# Mutating a minibinder against O-methyltransferase rstn1

The target is O-methyltransferase rstn1 from *Aspergillus nomiae* NRRL.

Target sequence: MSLQPTATEVGTMYDQYTSLLTDVMAGFIHVGYWDDPEREDTIEVATERLTREIGERLSSVRGQRILDVGCGTGKSAVQIATAHDVHITGITVSNHQIELAQSQYESNTKAGQVNFLFANAMDLPFADASFDGAYAIESLVHMDDRRTALTNIARVLRPGSRLAIADLFLDAGCPNPEVLARFHELFQVPPMPSGDDLKALLHQTGFKVIEFTDIRDTSGLSANF

Starting binder: MSRYAIIIAEYIDSEEFRKYARELIEELDDAFEELYPGLNPEEKVALEAYYRAERRFLLSLIA

The predicted pose of the binder on its target:
């Protein structure tokens, strides 16, 4: 039995869960950014805040082309495209997510501003240096070969472009490996890289790390469960 | 326990990346020289192993 889910298995999981999660998460599938533990934010506000923080850190210029790697239902792409007047291509390995994103969000942006398509980050169907930026919100944790994904993302980015990532990593000195094993079985997520491992992968694929901000305690639902 | 992070990276050309990688090696060497003399024998063995591995990795980025 495989210890790491494949892209097909991840896509099937998202197809099965997306309708339920969309209702609960108000169209976002991501954890969210909880910047003030004493303010009673909803998950909707927290996920919109995370999306805003990612969009701002891309440092994009109006009209630029941005890649959303693992776009979910497309809500983040619509928010960023609208806020920054950029073009976003969103990719996912879930046909259900594409149908949902196309049916729900295309009418809420300028024609052609946001486009969604089926693609696997292991083999991106885009020309070299065709994007001015990329972001990946909680999508790298699901990939079975993160090095190949990052290599392909680097290939499609113009030099000088930013990659913004919001994702999980293991805390150093985890106290309970049995809990971690059960966590992985429940969510079929590959073993999560440590923060140092993710930095190494970024360095190995030609990225300079500009910021690495641990959002402990304010990172969202995982910290509160 | 899982933690959540925002990471911002910039894709840079190969000459600029090699300069960046050399700067990281200098920082690693400086940190090693600062910490190593004050460590006990067990800590020295552990830091040497980490330092050697990390330095070898960083050198591979500029090879």
């Amino acid at each position: 039995m495989s210890l790491q889910p494949t892209a097909t298995e991840v896509g099937t999981m998202y197809d099965q869960y997306t309708s339920l999660l969309t209702d609960v998460m108000a169209g976002f599938i991501h954890v969210g950014y909880w910047d003030d533990p004493e303010r009673e934010d909803t998950i909707e506000v927290a996920t919109e805040r995370l999306t805003r923080e990612i969009g701002e850190r891309l440092s994009s210029v109006r009209g630029q082309r941005i890649l959303d790697v693992g776009c979910g239902t497309g809500k983040s792409a619509v928010q960023i495209a609208t806020a920054h007047d950029v073009h976003i291509t969103g990719i996912t390995v879930s046909n259900h997510q594409i149908e949902l994103a196309q049916s729900q969000y295309e009418s809420n942006t300028k024609a052609g501003q946001v486009n969604f398509l089926f693609a696997n980050a292991m083999d991106l169907p885009f020309a070299d240096a065709s994007f001015d930026g990329a972001y990946a919100i909680e999508s790298l944790v699901h990939m079975d070969d993160r090095r190949t994904a990052l290599t392909n993302i680097a290939r499609v980015l113009r030099p000088g472009s930013r990659l913004a990532i919001a994702d999980l990593f293991l805390d150093a000195g985890c106290p309970n490996p049995e809990v971690l094993a059960r966590f992985h079985e429940l969510f079929q997520v590959p073993p999560m890289p440590s923060g140092d491992d993710l930095k190494a992968l970024l360095h190995q694929t030609g990225f300079k790390v500009i910021e690495f901000t641990d959002i402990r305690d304010t990172s969202g639902l995982s910290a509160n469960f | 326990m899982s933690r959540y992070a925002i990471i911002i990276a910039e894709y840079i050309d190969s000459e600029e990346f090699r300069k960046y990688a050399r700067e990281l090696i200098e920082e690693l060497d400086d940190a090693f020289e600062e910490l190593y003399p004050g460590l006990n024998p067990e800590e020295k063995v552990a830091l040497e192993a980490y330092y050697r591995a990390e330095r070898r990795f960083l050198l591979s980025l500029i090879a």

All structures and effects on binding here are computed predictions, not measurements.

## Step 1: I6L+I8W+Y11Q+L24K

Claim: I6L+I8W+Y11Q+L24K binds better than the starting design. Agree or disagree?

Prediction: Disagree; it is about equal, and the start remains the running best.

Binder Ile6, Ile8 and Tyr11 lie on a strand that pairs with the target's strands, while helix 1's Leu24 only grazes target His203. The variant cannot be placed reliably, so contacts do not explain the tie.

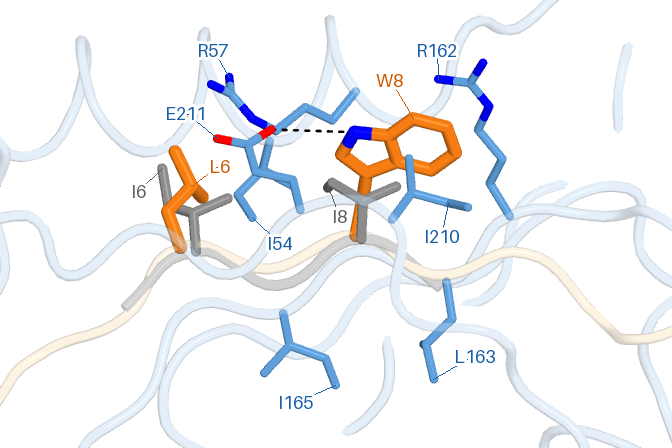
I8W and I6L near target Ile54, Arg57 and Ile210, with old side chains gray, new ones orange and target residues blue. Here and below, any dashes link polar atoms that lie close in one sampled model; the text goes by what most predictions agree on, which may be fewer bonds.

## Step 2: I8Y+Y11S+Y20Q+L61Y

Should I8Y+Y11S+Y20Q+L61Y be considered a gain-of-binding variant?

Prediction: No, it loses binding and is dropped.

In the running best, binder Tyr11 rests against target Leu157, Pro159 and Phe207, and binder Tyr20 hydrogen-bonds to target His203. Removing both rings may cost packing, but the new pose is uncertain and no mutation is isolated.

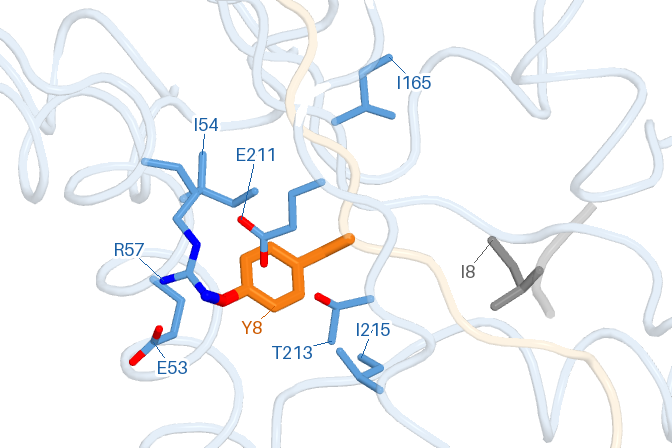
I8Y near target Ile54, Arg57 and Glu211, with the old binder overlaid on the new pose.

## Step 3: E54V+R56A+L59A

Could you tell me whether E54V+R56A+L59A weakens the binder?

Prediction: Yes, probably. The running best stands.

None of these helix 2 residues touches the target consistently, and the variant has no dependable pose. Contacts leave this result unexplained.

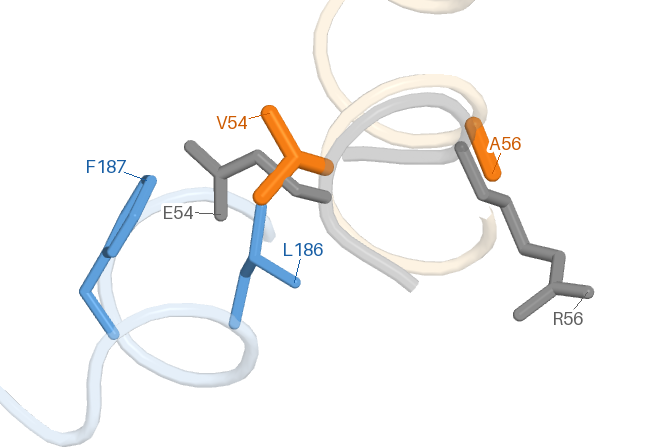
E54V and R56A with target Leu186 and Phe187, the old binder overlaid on the new pose.

## Step 4: Y4R+A9G+L59V

Claim: Y4R+A9G+L59V binds better than the running best. Agree or disagree?

Prediction: Disagree; it is about equal and is not kept.

On the binder's strand, Arg4 replaces Tyr4's hydrogen bond to target Glu138 with a salt bridge. Binder Gly9 keeps the backbone bond to target Leu163 but loses alanine's contact with target Phe207. Binder position 59 stays off the interface. Gains and losses may cancel.

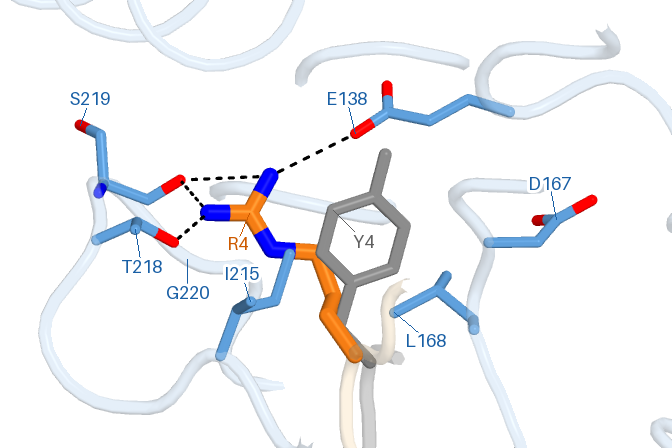
Y4R near target Glu138, Leu168 and Ile215.

## Step 5: I8T+A9G

Does I8T+A9G count as a gain-of-binding variant?

Prediction: Yes, it gains binding and becomes the running best.

Binder Thr8 gives up packing against target Arg57, Arg162 and Ala164 but adds a hydrogen bond to target Glu211. Binder Gly9 again holds only its backbone bond. Elsewhere, binder Ile6 reaches target Arg57, and binder Tyr50 reaches target Phe183. Smaller side chains may let the binder settle differently, though neither mutation can be credited alone.

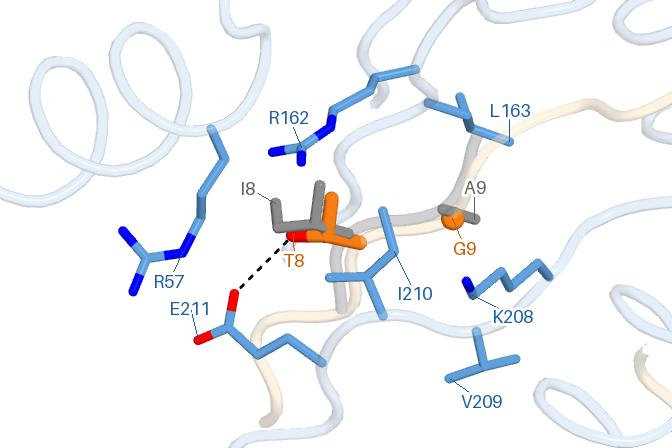
I8T and A9G near target Leu163, Ile210 and Glu211.

## Step 6: S2I+Y4R+F17L

Might S2I+Y4R+F17L make this a weaker binder?

Prediction: Yes, it is weaker and is set aside.

Binder Ser2 hardly meets the target, whereas Phe17, on helix 1, lies against target His203, Gly206 and Phe207. Leucine may cover that patch less well, but with three mutations and an unreliable pose, the cause stays open.

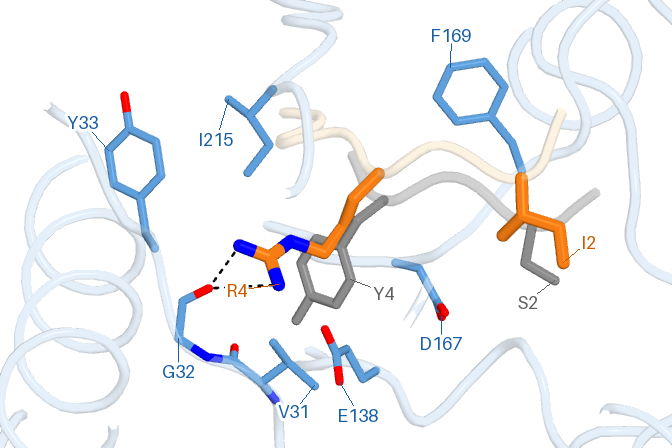
Y4R and S2I near target Val31, Glu138 and Phe169.

## Step 7: Y4S

Claim: Y4S improves on the running best. Agree or disagree?

Prediction: Disagree; it binds far worse, so Tyr4 stays.

Binder Tyr4 fits among target Val31, Leu50, Leu168 and Ile215 and hydrogen-bonds to target Glu138. With serine, no clear pose emerges. Serine is presumably too short to fill this space and reach the glutamate, as tyrosine and arginine both do.

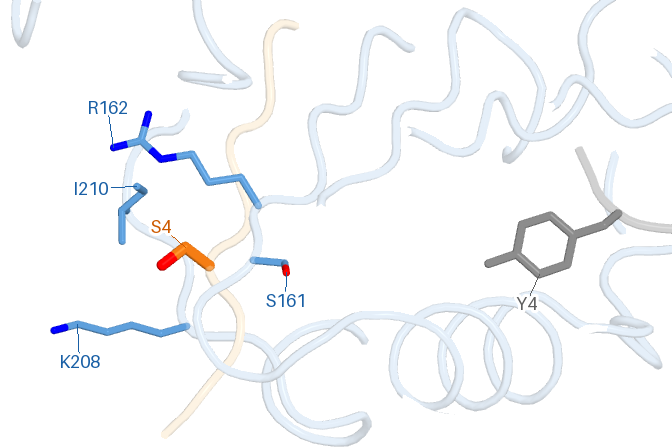
Y4S with target Ser161, Arg162 and Lys208, the old binder overlaid on the new pose.

## Step 8: T8I+K19E+F57E

Should T8I+K19E+F57E be called a gain-of-binding variant?

Prediction: Yes, it gains binding, and all three mutations carry forward.

Binder Ile8 recovers its packing against target Arg57, Arg162 and Ala164, now alongside binder Gly9, so threonine is not essential. On helix 2, Glu57 keeps only phenylalanine's contact with target Ala200, while nearby binder Glu54 gains a salt bridge to target Lys199. Binder position 19 makes no lasting contact before or after. Restored packing and a more acidic helix may both contribute.

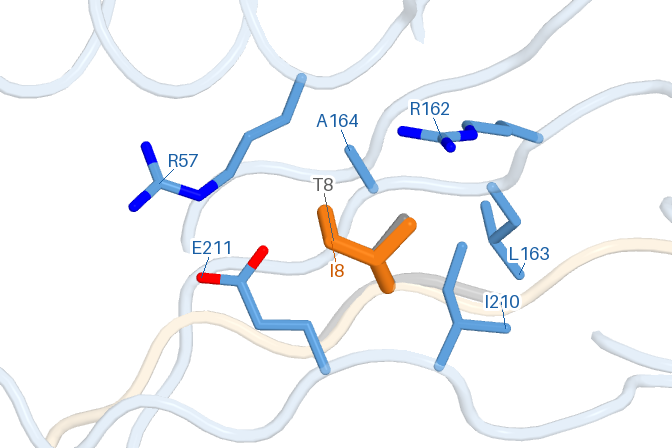
T8I near target Arg57, Arg162 and Ala164.

## Step 9: E10W

Would you say E10W weakens the binder?

Prediction: Yes, it is far weaker. Glu10 stays.

Binder Glu10 sits against target Gly160 and Ile210, and its backbone bonds to target Lys208. The variant finds no convincing placement. A bulky ring may disrupt strand pairing, or the negative charge may matter beside that lysine.

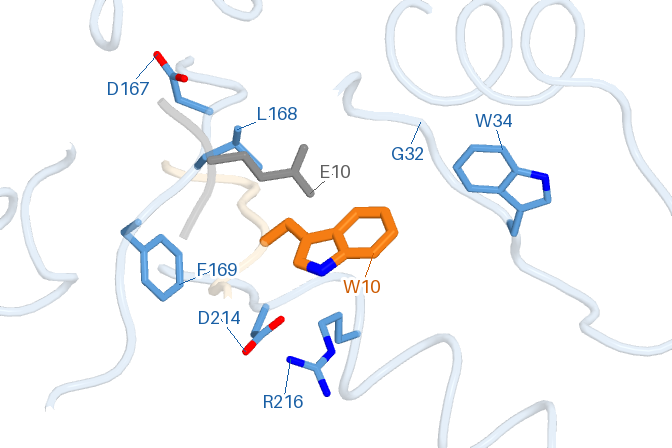
E10W with target Trp34, Phe169 and Arg216, the old binder overlaid on the new pose.

## Step 10: S2I+Y4R+F17L+E57I

Claim: S2I+Y4R+F17L+E57I binds better than the running best. Agree or disagree?

Prediction: Disagree; it binds far worse and is discarded.

Binder Ile2 gains hydrophobic contacts, Arg4 pairs with target Glu138, and position 57 shifts from target Ala200 to Gln204. However, binder Leu17 loses target His203, and binder Leu24, Glu27 and Leu28 lose target Val189, Phe187 and Phe183, respectively. Loosening helix 1 may outweigh the strand's gains.

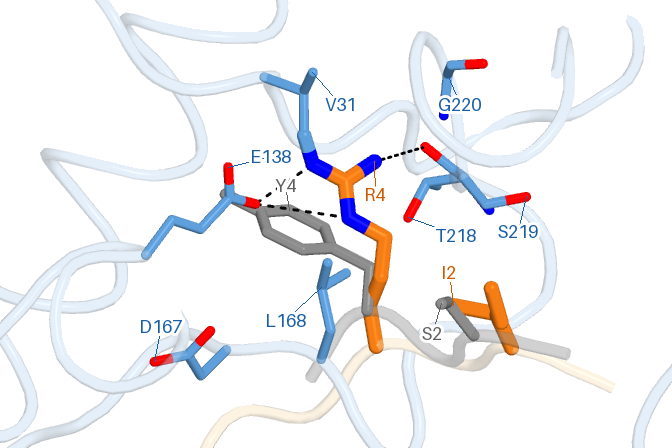
Y4R and S2I near target Val31, Glu138 and Leu168.

## Step 11: E57I

Is E57I alone a gain-of-binding mutation?

Prediction: No, it loses a great deal of binding. Glu57 stays.

This mutation could account for much of step 10's loss. Binder Glu57 touches only target Ala200, and the variant's pose is uncertain, so direct contacts explain little. Charge near target Lys199 may help. Since phenylalanine was tolerated earlier, isoleucine's branching close to the backbone may also suit this helix poorly.

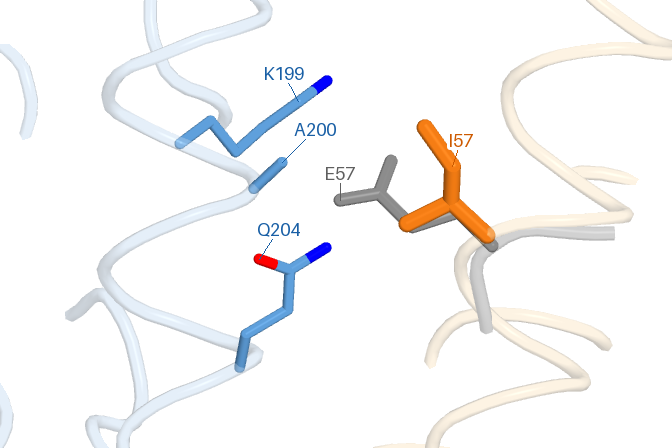
E57I near target Lys199, Ala200 and Gln204.

## Step 12: I7T

Could you tell me whether I7T makes a weaker binder?

Prediction: Not weaker; stronger, in fact. It becomes the running best.

Binder Thr7 keeps the backbone bond to target Ile165 and the contact with target Phe212, while trading target Met192 for Leu198. Binder Phe17 also regains target Phe207. The smaller side chain, still branched as strands prefer, may seat the binder more comfortably.

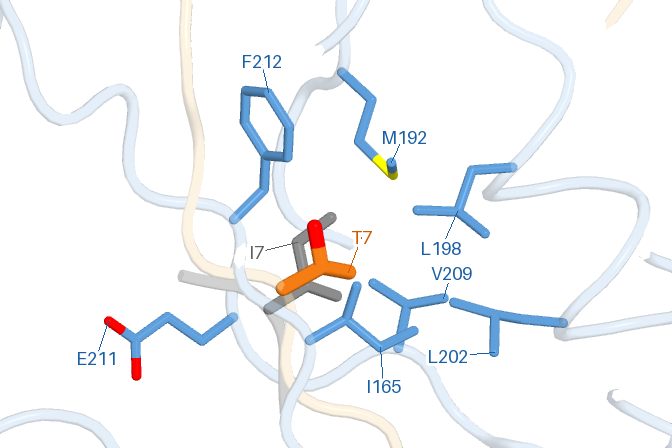
I7T near target Ile165, Leu198 and Phe212.

## Step 13: T7I+G9A

Claim: T7I+G9A binds better than the running best. Agree or disagree?

Prediction: Disagree; it is about equal, so Thr7 and Gly9 remain.

Binder Ile7 loses target Leu198, while binder Ala9 regains target Phe207. Binder Ile6 and Ile8 shed some packing, and new contacts appear with target Val179 and Phe183. Because T7I alone would undo step 12, alanine may compensate in this setting.

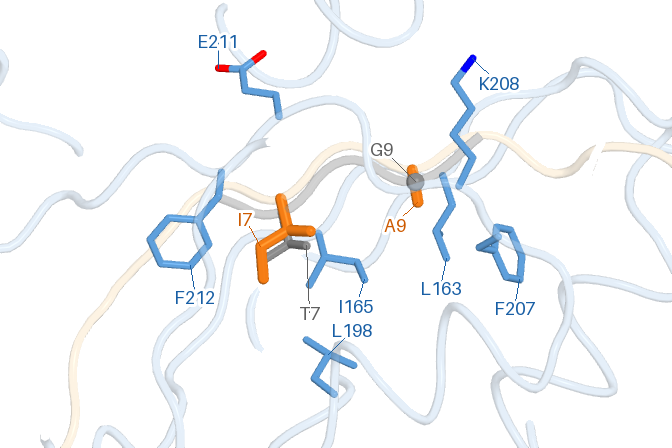
T7I and G9A near target Leu163, Phe207 and Phe212.

## Step 14: Y4R+T7I+Y11I+I12L

Should Y4R+T7I+Y11I+I12L be considered a gain-of-binding variant?

Prediction: Yes, it gains slightly and becomes the running best.

Binder Arg4 forms a salt bridge with target Glu138, which Tyr4 was by now touching without a hydrogen bond. Binder Ile7 adds target Met192. Binder Ile11 keeps most of tyrosine's contacts, exchanging target Arg158 for Ser161, and Leu12, in the following loop, preserves Ile12's. The small gain cannot be assigned to any one mutation.

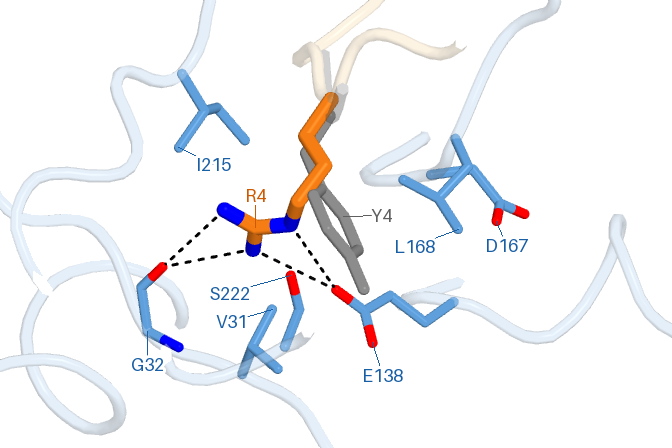
Y4R near target Val31, Glu138 and Ile215.

## The final design

The best overall is the step 14 design, Y4R+A9G+Y11I+I12L+K19E+F57E relative to the start. It is predicted to bind far better than the start, with moderate confidence in the modelled interface.

Final binder: MSRRAIIIGEILDSEEFREYARELIEELDDAFEELYPGLNPEEKVALEAYYRAERRELLSLIA

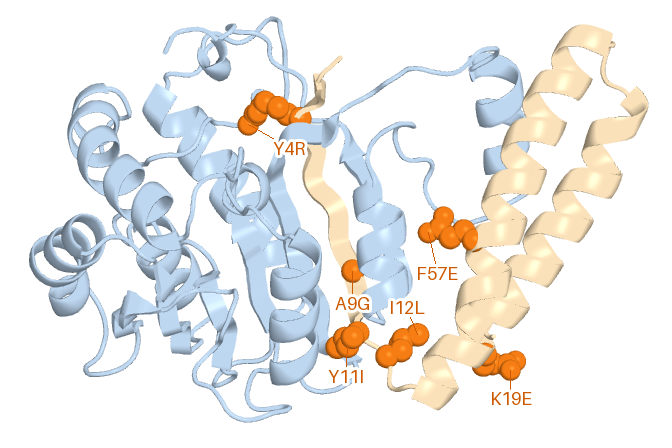
The final complex, with the target pale blue, the binder pale orange and side chains that differ from the start as orange spheres.

## What this target wants

The predictions favor a binder strand, positions 3 to 11, whose backbone pairs with the target's strands. Position 4 needs a long side chain with a polar tip, tyrosine or arginine, to reach target Glu138. Isoleucine suits binder positions 6 and 8, and threonine can serve at 7 or 8, depending on context. Small residues fit position 9, glutamate fits 10, and tyrosine or isoleucine at 11 covers target Leu157, Pro159 and Phe207.

On the binder's helices, the favored designs keep Phe17 and Tyr20 against target His203, hydrophobic residues over target Phe183 and Phe187, and glutamates at 54 and 57 near target Lys199 and Ala200.

The clearest binder mutations to avoid are Y4S, E10W and E57I, each of which alone brings a large predicted loss of binding.